User: How does this starting nanobody sit on its target, a DUF523 domain-containing protein?

Target: MLVSACLLGVACNHKGLASATDAIAELGRRRRLVPVCPEVAGGLPTPRPAAEIQPDGTVRTAGGEDVTDAYQRGAAMAVSLARQMGVSEAVLKARSPSCGCHQVYDGTFGGTTVAGEGITARALRQAGVSVRSEEDLTEELSASLWPQTGRRYPEAPSGA

Starting binder: QVQLQESGGGLEQPGGSLRLSCATSGVTGGTYTIGWYRQAPGKQRELVATFLFGNIPYYADFVEGRFTISRDNAKNTVYLQMNGLRPEDTAVYYCHALLIPPRGGYPEEYWGQGTQVTVSS

Predicted structure:
Amino acid sequence: MLVSACLLGVACNHKGLASATDAIAELGRRRRLVPVCPEVAGGLPTPRPAAEIQPDGTVRTAGGEDVTDAYQRGAAMAVSLARQMGVSEAVLKARSPSCGCHQVYDGTFGGTTVAGEGITARALRQAGVSVRSEEDLTEELSASLWPQTGRRYPEAPSGA
Amino acid sequence: QVQLQESGGGLEQPGGSLRLSCATSGVTGGTYTIGWYRQAPGKQRELVATFLFGNIPYYADFVEGRFTISRDNAKNTVYLQMNGLRPEDTAVYYCHALLIPPRGGYPEEYWGQGTQVTVSS
């Protein structure tokens, strides 16, 4: 299962922080998780300016820089990783311009969301990968639907 | 130029041990994943062990705790310690990397030349 790396405690979101949740920590006790950070894989720094998908389908930072190619490269890396690892499922960070699977921000940097997919979420779905958000996962964990067989994943990332 | 150079293969008896090395050079960007695949005669290439993003080790299920991946960043080298060798471990072992491009490129895979591991019956 691919998982957005920040949900696993890797400090790689645009602020250089993690977005770890108890739901993902519990999932890691039950499933083998493969971290993916499409924005870092596409060559974006950590930290980096916030970015949102524009109405024309481009991805721009709040300062107006076009970062679409970096997002597309990261999506290609995620698809390549899924193929290489034989993975058919992903849990991705909600509302991210890369990873959002139900909603993304509307490109105004005003906190408003619209229905849509992030660049990587779309690419993975088009490649036949089942994509969900960490928010979808909370209901499934409360029902104890996941197998109890995996190593814990990850250990806290080292700075080395 | 990116290069991956494997070494440490050879002939071993069942229950024996080998240590594979993969020396890397020419990597100017980051490494997204780096690790080991194998291919037995007439079979598809399969993952053995890799470091995932965040330097997290990942092992195929058939490893069953017998192999350990490690790295020495000062030497730009990744190792596979193989213990409890079985005849079914006989294969060519390849070093593999997914690289983070430094600028303007698509993600690239790199493969080493392979090193033969043979476990006699």

Reply: The structures and outcomes here are all computed, so read every effect on binding as a prediction. Numbering runs sequentially along each chain, with no antibody scheme.

The binder's CDR2 covers a largely hydrophobic patch: Leu52 meets target Val34 and Pro35, while Phe53 reaches target Ala5, Val10, Cys12, Cys37 and Val40. CDR3 lies along the target helix carrying Arg73, Met77 and Gln84. From the framework, Tyr37 hydrogen-bonds to target Gln84, Leu47 rests against target Met85, and Asp61 forms a salt bridge with target Arg32.

User: What happens on mutating binder tyrosine 58 to histidine?

Reply: Predicted affinity falls. In CDR2, Tyr58 lies against target Arg32, Val34 and Met85. The smaller, more polar histidine may cover them less well, though the candidate has no reliable pose to show it.

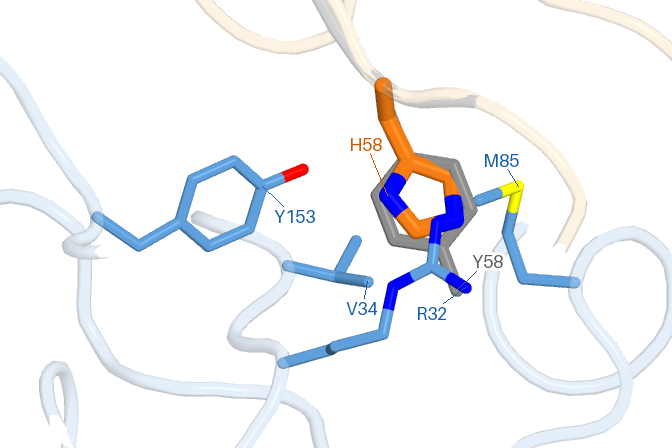
Tyrosine 58 to histidine, overlaid on the earlier pose near target Arg32, Val34 and Met85, with the old side chain gray, the new orange and target residues blue. Only one of the repeated predictions is pictured each time, with dashes for its possible hydrogen bonds; the text goes by what most predictions agree on, which may be fewer bonds.

User: And binder asparagine 55 to tyrosine?

Reply: This candidate is predicted to bind worse than the start. Asn55 in CDR2 has no stable target contact, and the mutant cannot be placed confidently, so contacts offer no explanation.

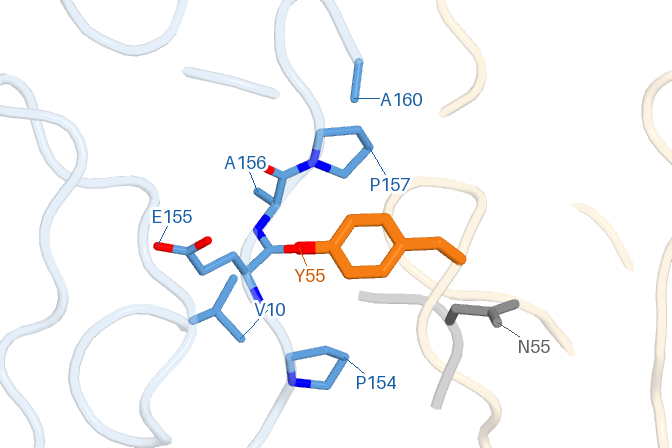
Asparagine 55 to tyrosine, with target Val10, Pro154 and Pro157.

User: What about binder leucine 52 to tryptophan with isoleucine 56 to phenylalanine?

Reply: The pair is inferior by the score. These CDR2 residues originally touch target Val34 and Pro35 (Leu52) and Tyr153 (Ile56), and the new pose is uncertain. The rings may be too bulky, but neither can be blamed alone.

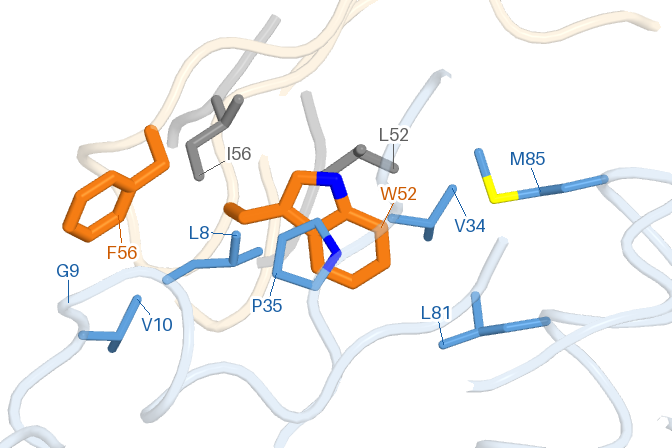
Leucine 52 to tryptophan and isoleucine 56 to phenylalanine, with target Val10, Val34 and Pro35.

User: How does binder phenylalanine 53 to serine fare?

Reply: It is less likely to bind, by the model. No dependable pose emerges, plausibly because a small hydroxyl side chain cannot replace a ring against target Val10, Cys37 and Val40.

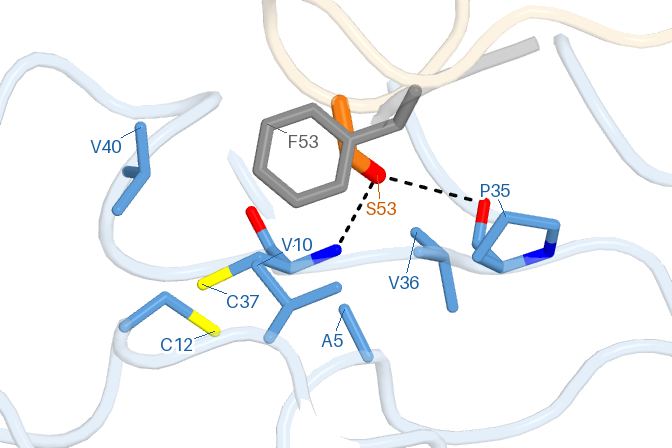
Phenylalanine 53 to serine, with target Val10, Cys37 and Val40.

User: And binder tyrosine 32 to leucine, in CDR1?

Reply: Predicted affinity falls. Tyr32 hydrogen-bonds to the backbone of target Cys37 and touches Ala41 and Met77. Leucine lacks the hydroxyl, which may matter in this arrangement, but its own placement is unresolved.

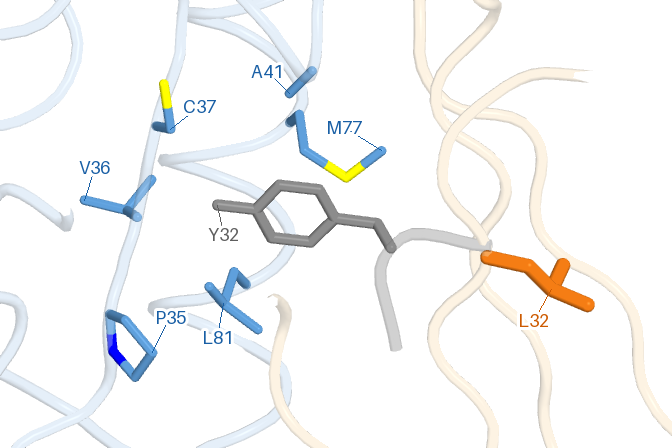
Tyrosine 32 to leucine, overlaid on the earlier pose near target Cys37, Ala41 and Met77.

User: What does binder asparagine 55 to serine do?

Reply: It is inferior by the score, so the start remains the running best. There is no steady contact to lose, yet the pose becomes uncertain. Since large and small replacements both suffer, asparagine may support the loop's shape.

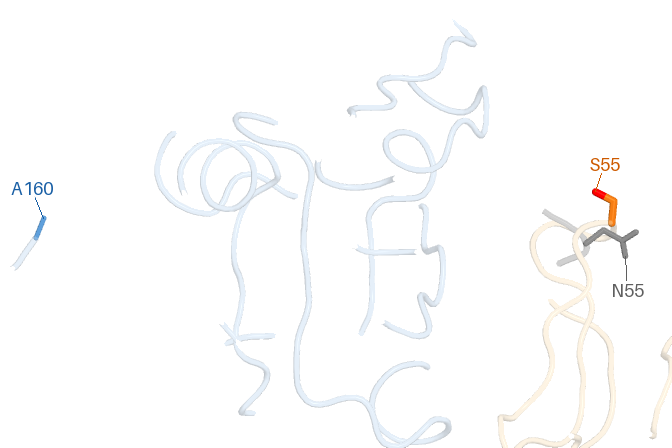
Asparagine 55 to serine, with target Ala160.

User: What about binder threonine 33 to proline?

Reply: Predicted affinity rises sharply, making this the running best. Either residue at this CDR1 position only grazes target Leu81, but the binder shifts. Its Phe53 gains target Pro35, Val36 and Ala41, while its Tyr32 loses the Cys37 hydrogen bond and contact with Ala41 and Met77. Proline restricts the backbone, which may favor a pose that seats Phe53 better.

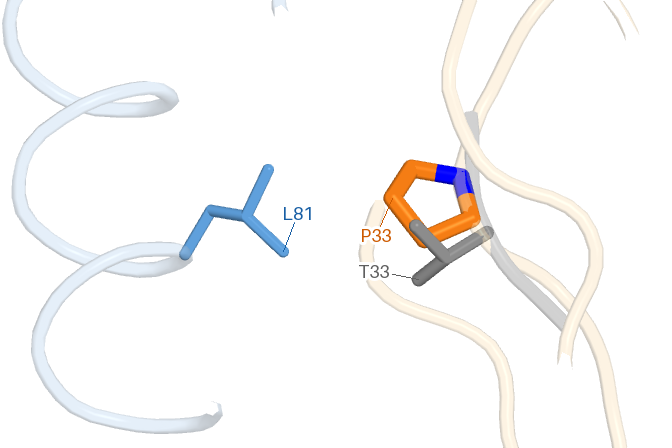
Threonine 33 to proline, with target Leu81.

User: With Pro33 kept, what about binder isoleucine 56 to tyrosine?

Reply: Predicted affinity is essentially unchanged, and isoleucine stays. Ile56 now touches target Val10 and Pro35, whereas tyrosine touches Leu8 and Pro35, apparently an even trade of hydrophobic contacts.

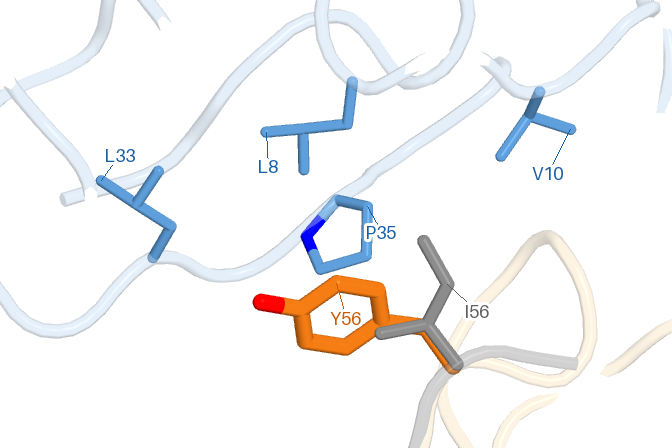
Isoleucine 56 to tyrosine, with target Leu8, Val10 and Pro35.

User: And binder phenylalanine 53 to leucine?

Reply: The candidate is predicted to bind far worse. Phe53 now nestles among target Pro35, Val36, Ala41, Met77 and Leu81. Leucine meets Ala5 and Cys37 instead, and a new contact between binder Pro33 and target Met77 seemingly cannot compensate.

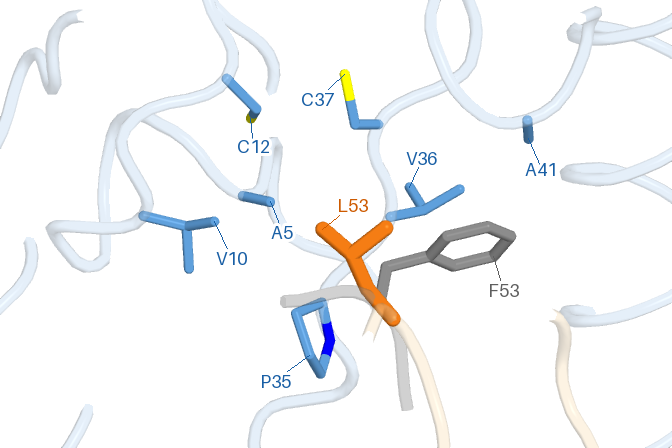
Phenylalanine 53 to leucine, with target Ala5, Val36, Cys37 and Ala41.

User: What follows from binder threonine 31 to aspartate plus histidine 96 to glutamine?

Reply: This candidate is more likely to bind, by the model, and both mutations join the running best. In CDR3, His96 only brushes target Gln84, while Gln96 hydrogen-bonds to it, as paired amides readily do. Position 31 in CDR1 has no stable contact either way. The bond is a plausible cause, but neither mutation is tested alone.

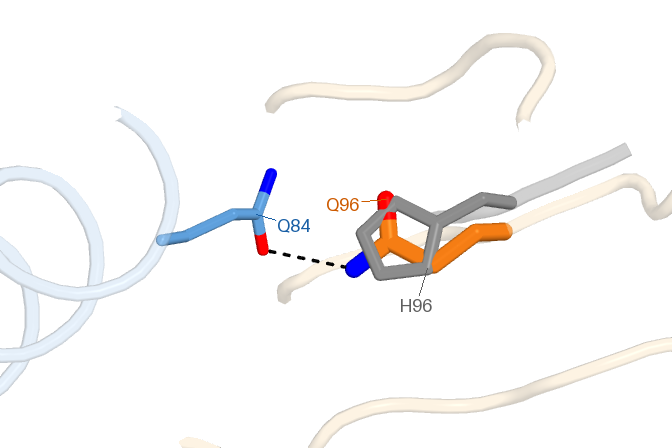
Histidine 96 to glutamine, with target Gln84.

User: How about binder phenylalanine 53 to histidine?

Reply: Predicted affinity falls steeply. The binder moves, and histidine keeps target Val36 and Ala41 but loses Pro35, Met77 and Leu81. A smaller, polar ring probably suits this hydrophobic pocket poorly.

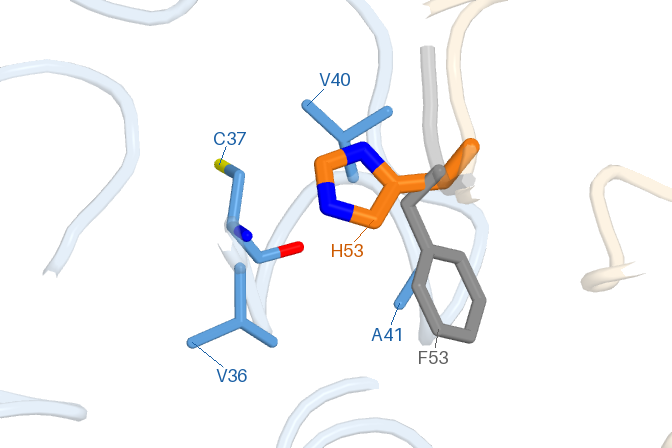
Phenylalanine 53 to histidine, with the old binder overlaid on the new pose near target Val36 and Ala41.

User: And binder leucine 52 to isoleucine with phenylalanine 53 to methionine?

Reply: By the score, that is far inferior. No trustworthy pose remains to compare with Leu52's hold on target Val34 and Pro35 or Phe53's in the pocket. Both replacements are hydrophobic, suggesting that shape matters too, though their effects cannot be separated.

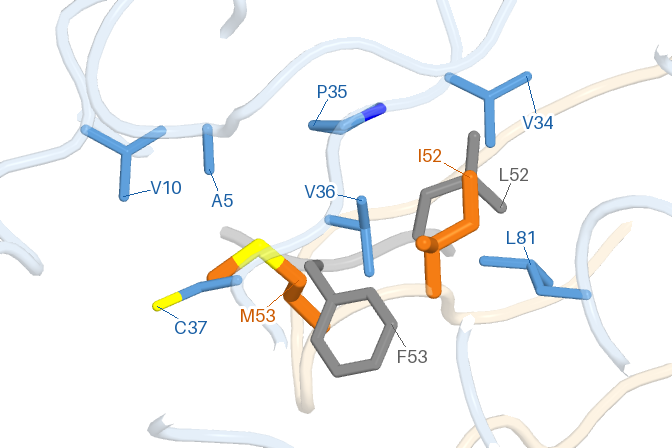
Leucine 52 to isoleucine and phenylalanine 53 to methionine, with target Val34, Pro35 and Val36.

User: What about binder phenylalanine 53 to tryptophan with tyrosine 106 to phenylalanine?

Reply: The model makes it much less likely to bind. Tryptophan stays in the pocket, trading target Pro35 for Cys37. In CDR3, Tyr106's contact with target Ala76 becomes a light touch on Gln72 and Ala76. Binder Leu52 and Ile56 even gain target Leu81 and Val10, respectively, so contacts explain neither the size of the drop nor which mutation causes it.

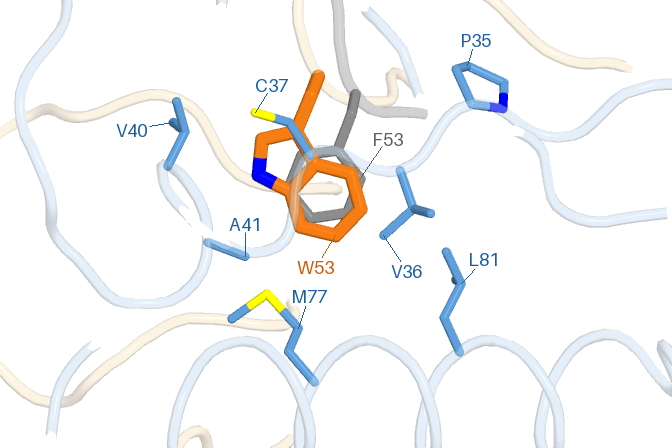
Phenylalanine 53 to tryptophan, with target Pro35, Cys37, Met77 and Leu81.

User: What does binder isoleucine 100 to glutamine do?

Reply: It is predicted to bind much worse. Ile100 in CDR3 leans on target Arg73, whereas glutamine only skims Arg73 and Met77. Binder Tyr37 and Phe53 also lose packing against target Gln84 and Pro35, respectively, despite gains elsewhere, including a hydrogen bond from binder Tyr58 to target Arg32. Arginine's hydrocarbon stem may prefer a nonpolar neighbor.

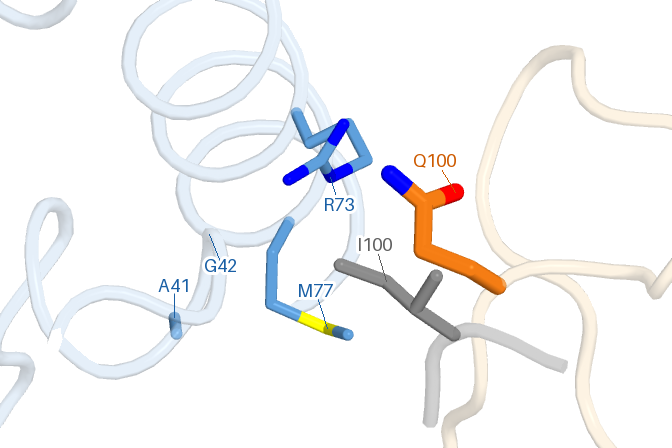
Isoleucine 100 to glutamine, with target Arg73 and Met77.

User: And binder isoleucine 56 to asparagine?

Reply: Predicted affinity falls a long way. Ile56 covers target Pro35, while the mutant has no reliable placement. Given that tyrosine is tolerated, this position probably needs more nonpolar surface than asparagine offers.

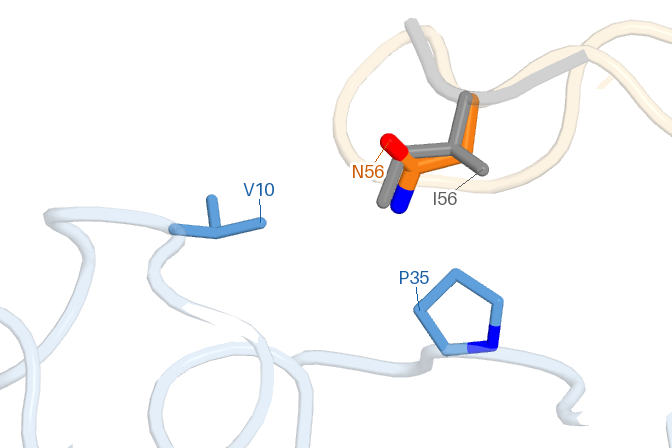
Isoleucine 56 to asparagine, overlaid on the earlier pose near target Val10 and Pro35.

User: How does binder glycine 105 to methionine fare?

Reply: It is superior by the score and becomes the running best. Gly105 in CDR3 hardly reaches target Arg73, but methionine lies against both Asp69 and Arg73. Its long, flexible side chain may cover enough helix to outweigh lost packing of binder Tyr37 on target Gln84 and binder Tyr58 on target Val34.

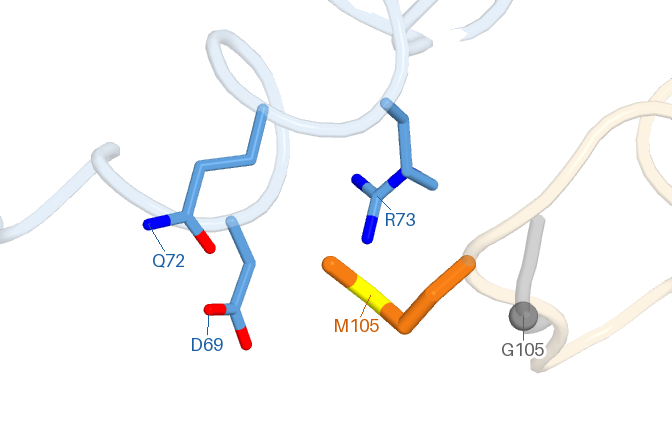
Glycine 105 to methionine, with target Asp69, Gln72 and Arg73.

User: On that background, what about binder phenylalanine 53 to leucine?

Reply: This candidate is predicted to bind worse. Here leucine retains target Val36, Ala41, Met77 and Leu81 but loses Pro35, while binder Pro33 gains target Met77. Leucine probably fills the pocket less completely.

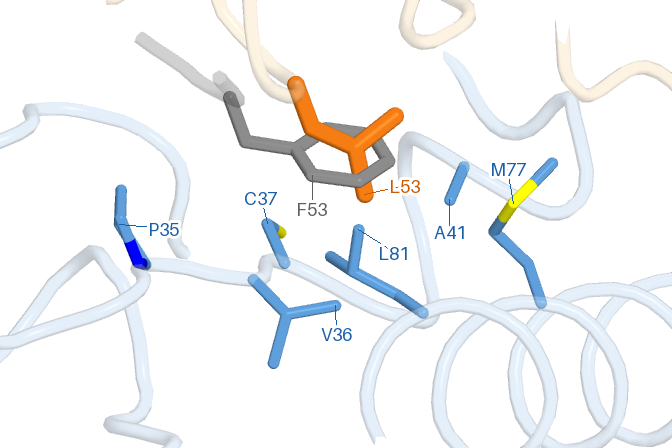
Phenylalanine 53 to leucine, with target Pro35, Val36, Met77 and Leu81.

User: Which design is best overall, and what does this target want?

Reply: The best carries threonine 31 to aspartate, threonine 33 to proline, histidine 96 to glutamine and glycine 105 to methionine. It is predicted to bind far better than the start, with a confidently modeled interface.

Its sequence: QVQLQESGGGLEQPGGSLRLSCATSGVTGGDYPIGWYRQAPGKQRELVATFLFGNIPYYADFVEGRFTISRDNAKNTVYLQMNGLRPEDTAVYYCQALLIPPRGMYPEEYWGQGTQVTVSS

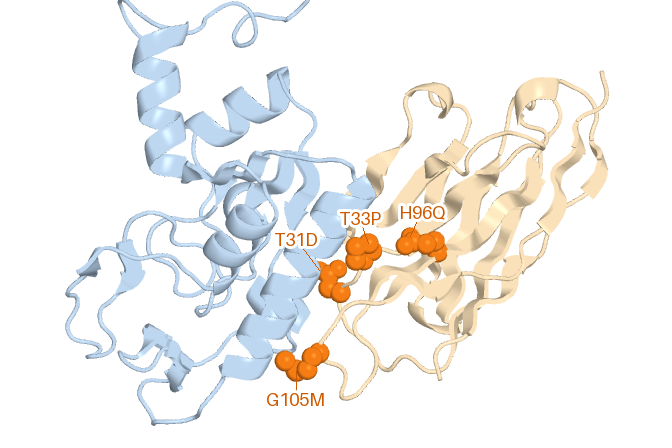
The whole final complex, with the target pale blue, the binder pale orange and side chains that differ from the start as orange spheres.

The predictions favor a hydrophobic center, with binder Phe53 among target Pro35, Val36, Ala41, Met77 and Leu81, a pose that arrives with binder Pro33. Beside it, they favor binder Leu52 and a substantial nonpolar surface at 56, both against target Pro35.

Along the target helix, they favor nonpolar CDR3 side chains: Ile100 and Met105 against target Arg73, with Leu98 and Pro107 over target Met77 and Ser80. Binder Leu47 and Tyr58 cover target Met85. Polar partners complete the modeled interface, with binder Tyr37 and Gln96 bonding to target Gln84, and binder Asp61 and the Tyr59 backbone holding target Arg32.

The predictions argue against replacing binder Phe53, even with another hydrophobic residue, and against polar amides at 56 or 100. They also favor leaving binder Tyr32, Asn55 and Tyr58 alone, although that evidence comes only from the starting design.